The binder, an antibody Fv, covers a largely hydrophobic patch of strands and loops, edged with charged residues, on the molybdopterin synthase sulfur carrier subunit from Thalassotalea. Every structure and binding outcome here is a computational prediction, not a measurement.

Target: MAETITIKFFASLREQLDCQDLTLELTQEMKSVQDVKLAIVKRHPNWADALEQSKLLSAVNHNMVSSDHAIAPNDEIAFFPPVTGG

Starting binder: VH: EVQLVESGPALVKPTQTLTLTCSFSGFSLSTSGVAVSWIRQPPGKALEWLALIGIVEGKSYITYSSSLKTRLTISKDTSKSQVVLTMTNMDPVDTATYYCARTPEKGFLAGGPLDLWGRGTLVTVSS VL: QPVLTQPPSASGTPGQRVTISCSGSSSNIGSNDVSWYQQVPGTAPKLLIYGDDERPSGVPDRFSGSKSATSASLAISGLQSEDEADYYCAALDRSGNVQYVFGGGTKLTVL

Binder residues carry H: or L: for the heavy or light chain, and target residues have no prefix. Numbering is sequential along each chain. Each mutant is built on and compared with the reference, the best design so far.

The first mutant combines H:K59E and L:G96D, and its predicted hold on the target is tighter. In CDR-H2, a lysine close to the like-charged K8 becomes a glutamate that forms a salt bridge with it, despite nearby E76. In CDR-L3, L:D96 gains backbone hydrogen bonding with S66. Either could help, and both enter the reference.

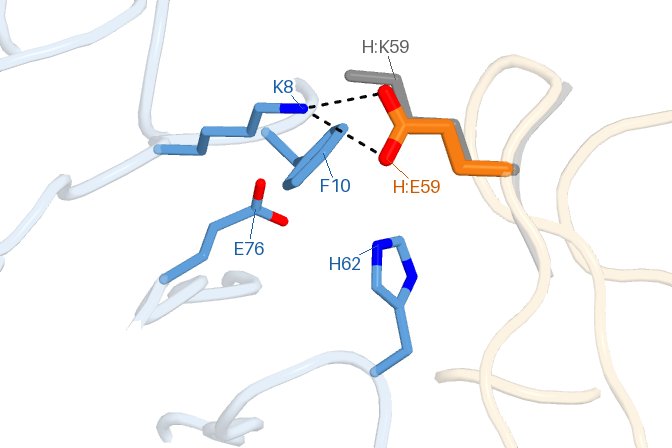
H:K59E beside K8, F10, H62 and E76, with the old side chain gray, the new one orange and target residues blue. Here and below, any dashes link polar atoms that lie close in one sampled model; the text goes by what most predictions agree on, which may be fewer bonds.

Carrying H:E57D, L:R94Y and L:V98I, the binder falls far below the reference in predicted binding. The shorter H:D57 keeps the salt bridge to R14 but loses the hydrogen bond to the A11 backbone. L:Y94 gives up the arginine's hydrogen bonds to the K55 and L56 backbone and its packing against K55 and L57. L:I98 covers M64 and V65 as valine does.

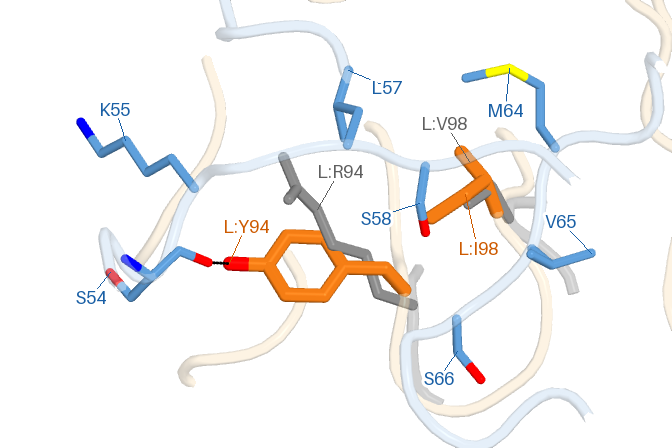
L:R94Y and L:V98I near K55, L57, M64 and V65.

The sequence containing H:E57M and H:E59D is predicted to bind far more loosely. Methionine still rests on F10 but loses the R14 salt bridge and the A11 hydrogen bond. Aspartate, apparently too short, no longer pairs with K8. Losing both charge pairs plausibly explains the drop.

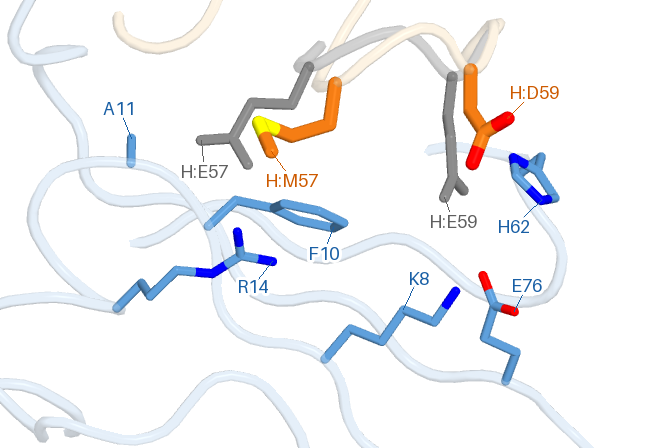
H:E57M and H:E59D with K8, F10, A11 and R14.

With H:S60G and L:V98I, modelled binding is essentially unaffected. The hydrogen bond from H:60 to H62 uses the binder's backbone, so glycine preserves it, and L:I98 keeps the same partners. Neither mutation is kept.

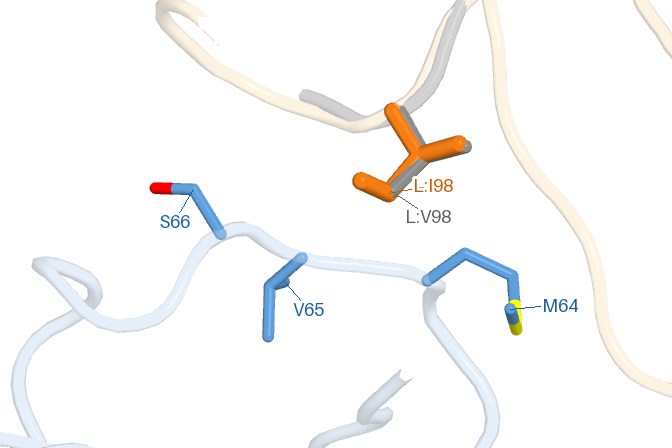
L:V98I beside M64, V65 and S66.

Together, H:Y61F and L:V98I appear favorable to predicted binding. The CDR-H2 ring still sits among F10, A59, H62, M64, A78 and F80, and H:E59 now packs against F10. This mostly nonpolar site may prefer a ring without a hydroxyl, though neither mutation is tested alone. Both join the reference.

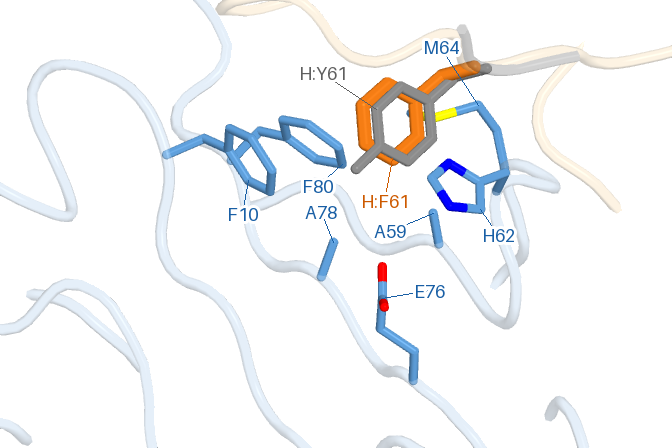
H:Y61F among F10, A59, H62, M64, A78 and F80.

Given H:E57D and L:N97M, the binder is expected to bind about the same, so the reference stands. Here aspartate keeps the F10, A11 and R14 contacts, while L:M97 leans on V65. This tolerance suggests that L:R94Y drove the second mutant's drop, although the backgrounds differ.

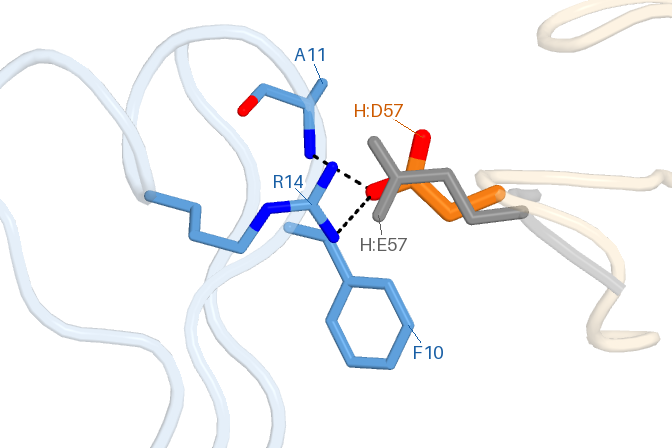
H:E57D with F10, A11 and R14.

Introducing H:S60D and H:L109W loosens the predicted hold. H:D60 retains the backbone bond to H62. In CDR-H3, tryptophan keeps F80 and reaches A11 and V83, but leaves L57 and M64. Uncovering those hydrophobic residues may be costly, as may the added charge.

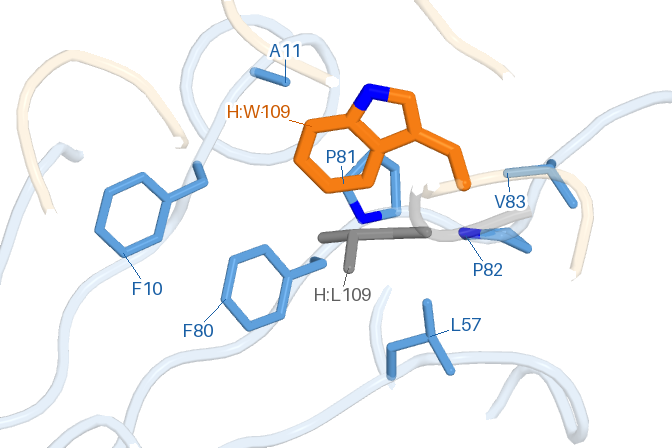
H:L109W near A11, L57, F80 and V83.

A mutant with H:S60D, H:F61Y and L:R94K underperforms the reference in the prediction. Lysine bonds to the backbone of S54 and L56 but loses K55, so charge alone does not reproduce arginine's contacts. H:D60 and H:Y61 keep their partners, while H:E59 leaves F10 and H:A110 leaves V83.

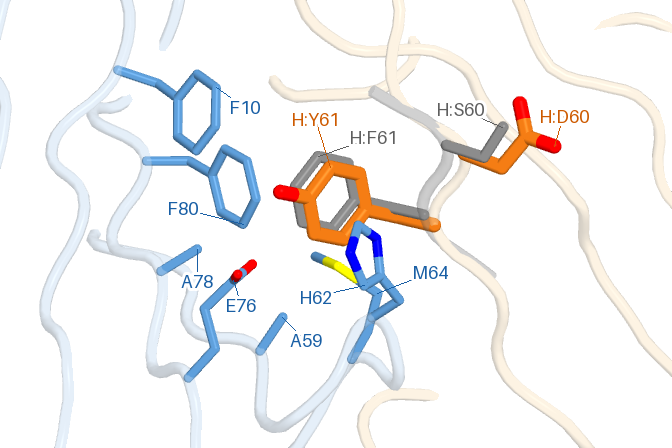
H:F61Y and H:S60D near F10, H62, M64 and F80.

The sequence with H:F61Y, H:K106V and H:F108M is computed to bind more loosely. Tyrosine loses M64, and H:E59 again leaves F10. Both CDR-H3 positions only graze the target before and after, which points tentatively to the restored hydroxyl.

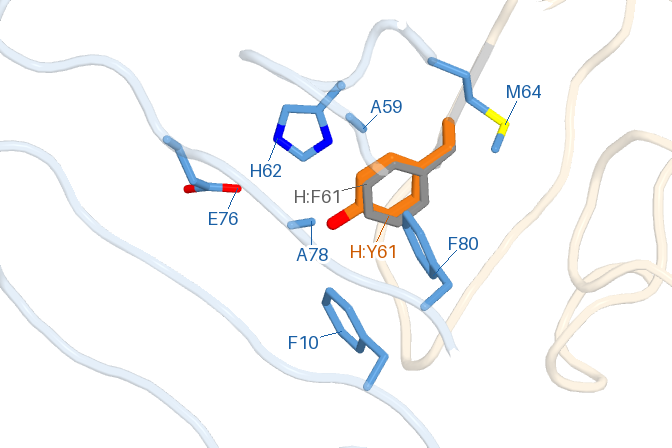
H:F61Y with F10, A59, M64 and F80.

Under H:S60L and H:F61L, predicted binding is diminished. H:L60 adds packing against H62, but H:L61 retains only M64 and F80, and H:V56 slips off F10. Leucine probably cannot fill the space the ring occupies.

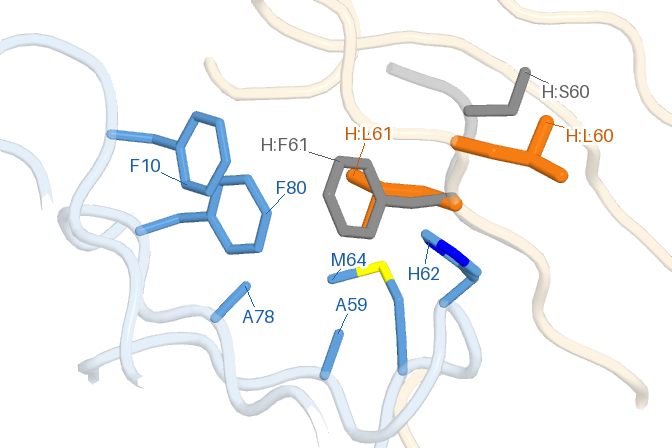
H:F61L and H:S60L near F10, H62, M64 and F80.

The combination of H:L109M, L:R94D and L:I98M is predicted to be unfavorable. H:M109 trades M64 for packing and a backbone bond with V83. L:D94 loses the hydrogen bonds to K55 and L56, and L:M98 loses V65. The light-chain losses may outweigh anything gained in CDR-H3.

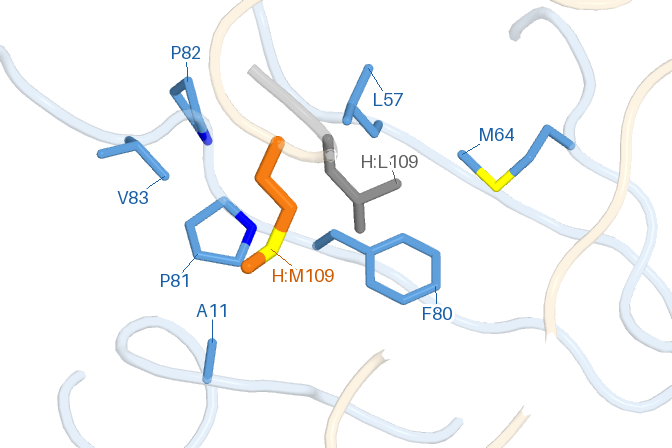
H:L109M near L57, M64, F80 and V83.

With H:G33R and H:E59H, the binder is expected to bind worse. Arginine in CDR-H1 reaches A11, and L:Y50 picks up G85 and G86. Histidine, however, loses the K8 salt bridge and H62 packing, and H:E57 leaves F10. The missing charge pair is a plausible cause.

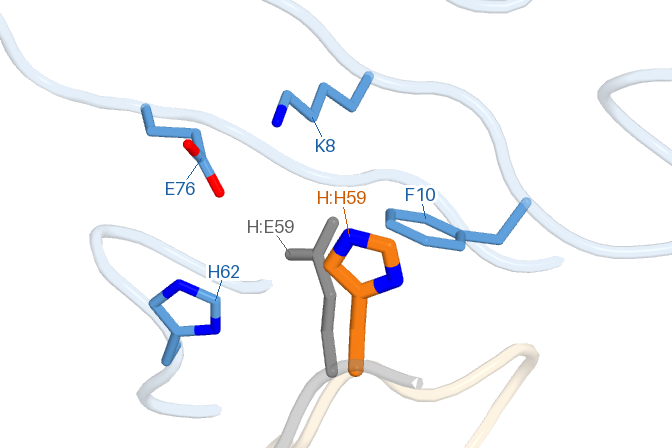
H:E59H with K8, F10, H62 and E76.

For H:S60T, L:R94I and L:D96H, the modelled hold is looser. H:T60 and L:H96 maintain backbone bonding to H62 and S66, respectively. Isoleucine has no side-chain donor for the K55 and L56 backbone, making it the likeliest liability.

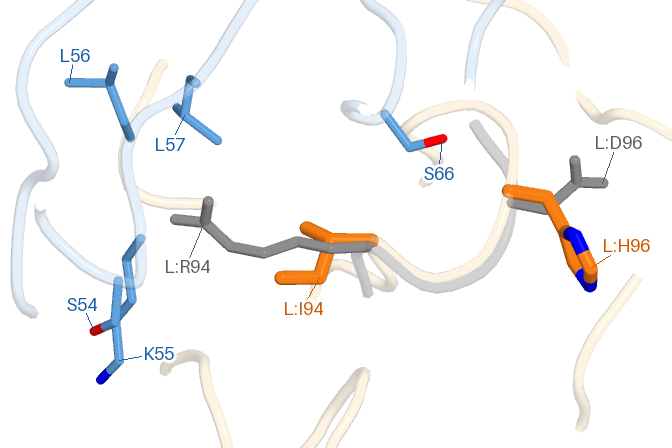
L:R94I and L:D96H near K55, L56 and S66.

Carrying just H:S60D and H:F61Y, the binder trails the reference in predicted binding. Both positions keep their partners, but H:E59 leaves F10 and L:R94 loses its bond to L56. This pair thus does worse even without L:R94K, though the local contacts do not show which member is responsible.

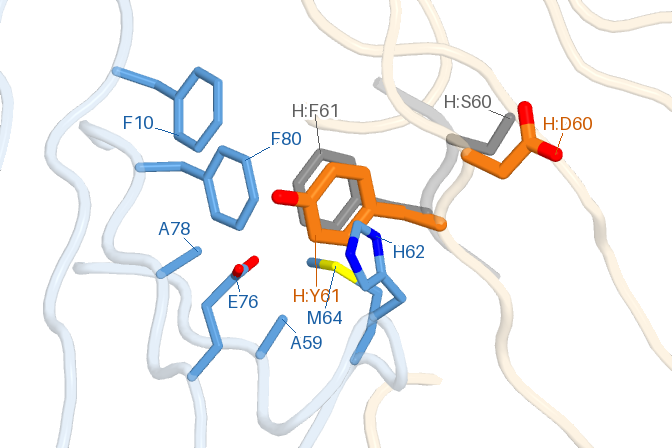
H:F61Y and H:S60D beside F10, H62, E76 and F80.

The sequence containing H:V56Y, H:E57G and L:L92V is predicted to bind far more loosely. H:Y56 adds A11 to its F10 and F80 packing, and L:V92 gives up only a faint touch on L57. Glycine forfeits the R14 salt bridge, the A11 hydrogen bond and most contact with F10, probably the main cost.

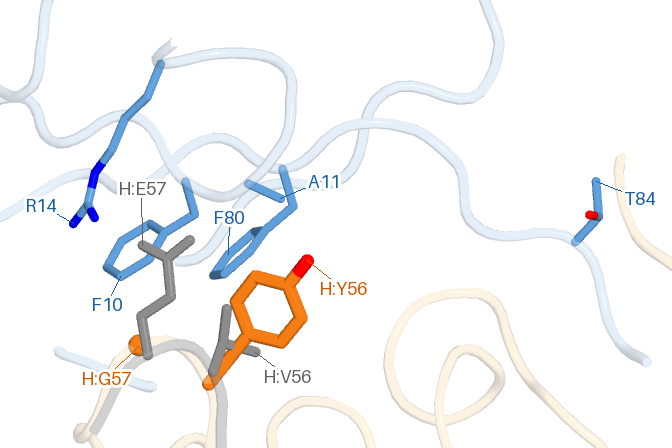
H:V56Y and H:E57G with F10, A11, R14 and F80.

With H:V56P and L:S31N, computed binding is diminished. Proline keeps F10 but loses F80 and may constrain CDR-H2, where H:E59 no longer packs against H62. In CDR-L1, either side chain merely brushes K55.

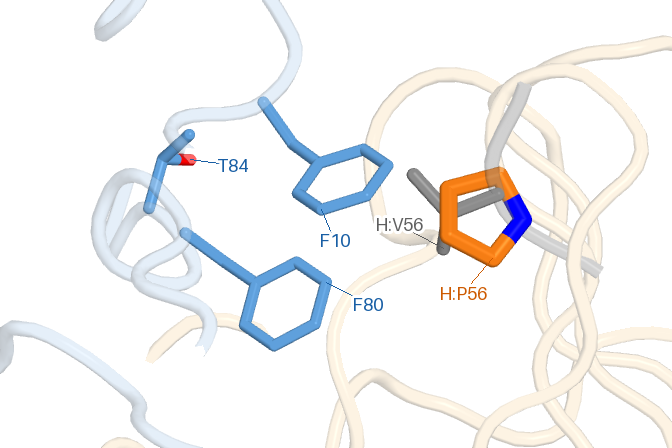
H:V56P beside F10, F80 and T84.

The combination of H:G54F, H:L109F and H:G112F is predicted to be favorable. Neither glycine has a steady contact, whereas H:F54 packs against M64 and F80, and H:F112 against L57 and M64. H:F109 moves to P81, P82, V83 and T84, while H:A110 leaves V83. Unlike in the H:L109W mutant, new rings cover the surface that leucine vacates, which may explain the gain. All three are kept, with no credit assignable to any one.

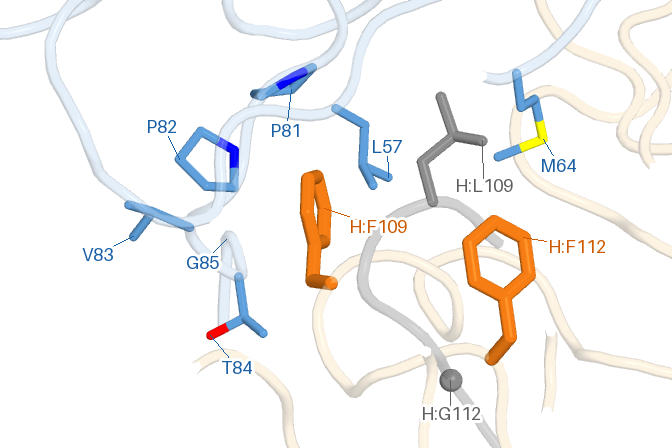
H:L109F and H:G112F near L57, M64 and P81 through T84, with the old binder laid onto the new pose.

This mutant is the best design overall, with a confidently modelled interface and predicted binding far better than the start. It carries H:G54F, H:K59E, H:Y61F, H:L109F, H:G112F, L:G96D and L:V98I.

Final binder: VH: EVQLVESGPALVKPTQTLTLTCSFSGFSLSTSGVAVSWIRQPPGKALEWLALIFIVEGESFITYSSSLKTRLTISKDTSKSQVVLTMTNMDPVDTATYYCARTPEKGFFAGFPLDLWGRGTLVTVSS VL: QPVLTQPPSASGTPGQRVTISCSGSSSNIGSNDVSWYQQVPGTAPKLLIYGDDERPSGVPDRFSGSKSATSASLAISGLQSEDEADYYCAALDRSDNIQYVFGGGTKLTVL

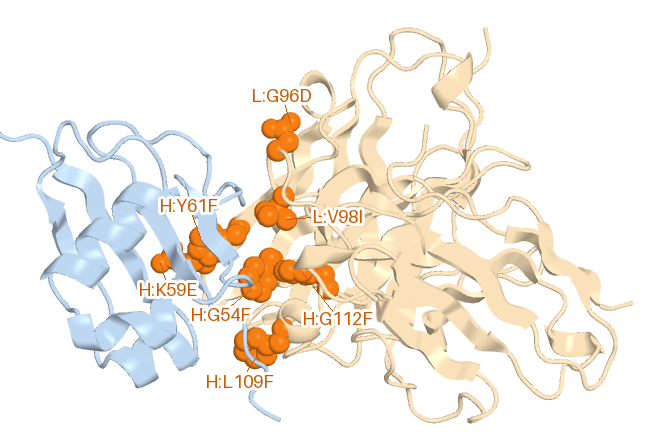
The final complex, with the target pale blue, the binder pale orange and side chains that differ from the start as orange spheres.

The predictions favor broad hydrophobic cover of F10, L57, M64, F80 and the P81 to T84 loop. That means phenylalanine at H:61 and, as a set, at H:54, H:109 and H:112, supported by H:V56 and L:I98. At the edges, they favor glutamate at H:59 for K8, glutamate or aspartate at H:57 for R14, and arginine at L:94 for the K55 and L56 backbone. The best model also pairs L:D33 with K55 and has backbone bonds from H:S60 and framework H:I62 to H62, from H:I62 and L:I98 to M64, and between L:D96 and S66.

The changes to avoid, all seen only in combination, are removing the acid at H:57, replacing H:E59 or L:R94, putting tyrosine or leucine at H:61, aspartate at H:60 or proline at H:56, and drawing H:109 away from L57 and M64 without covering them again.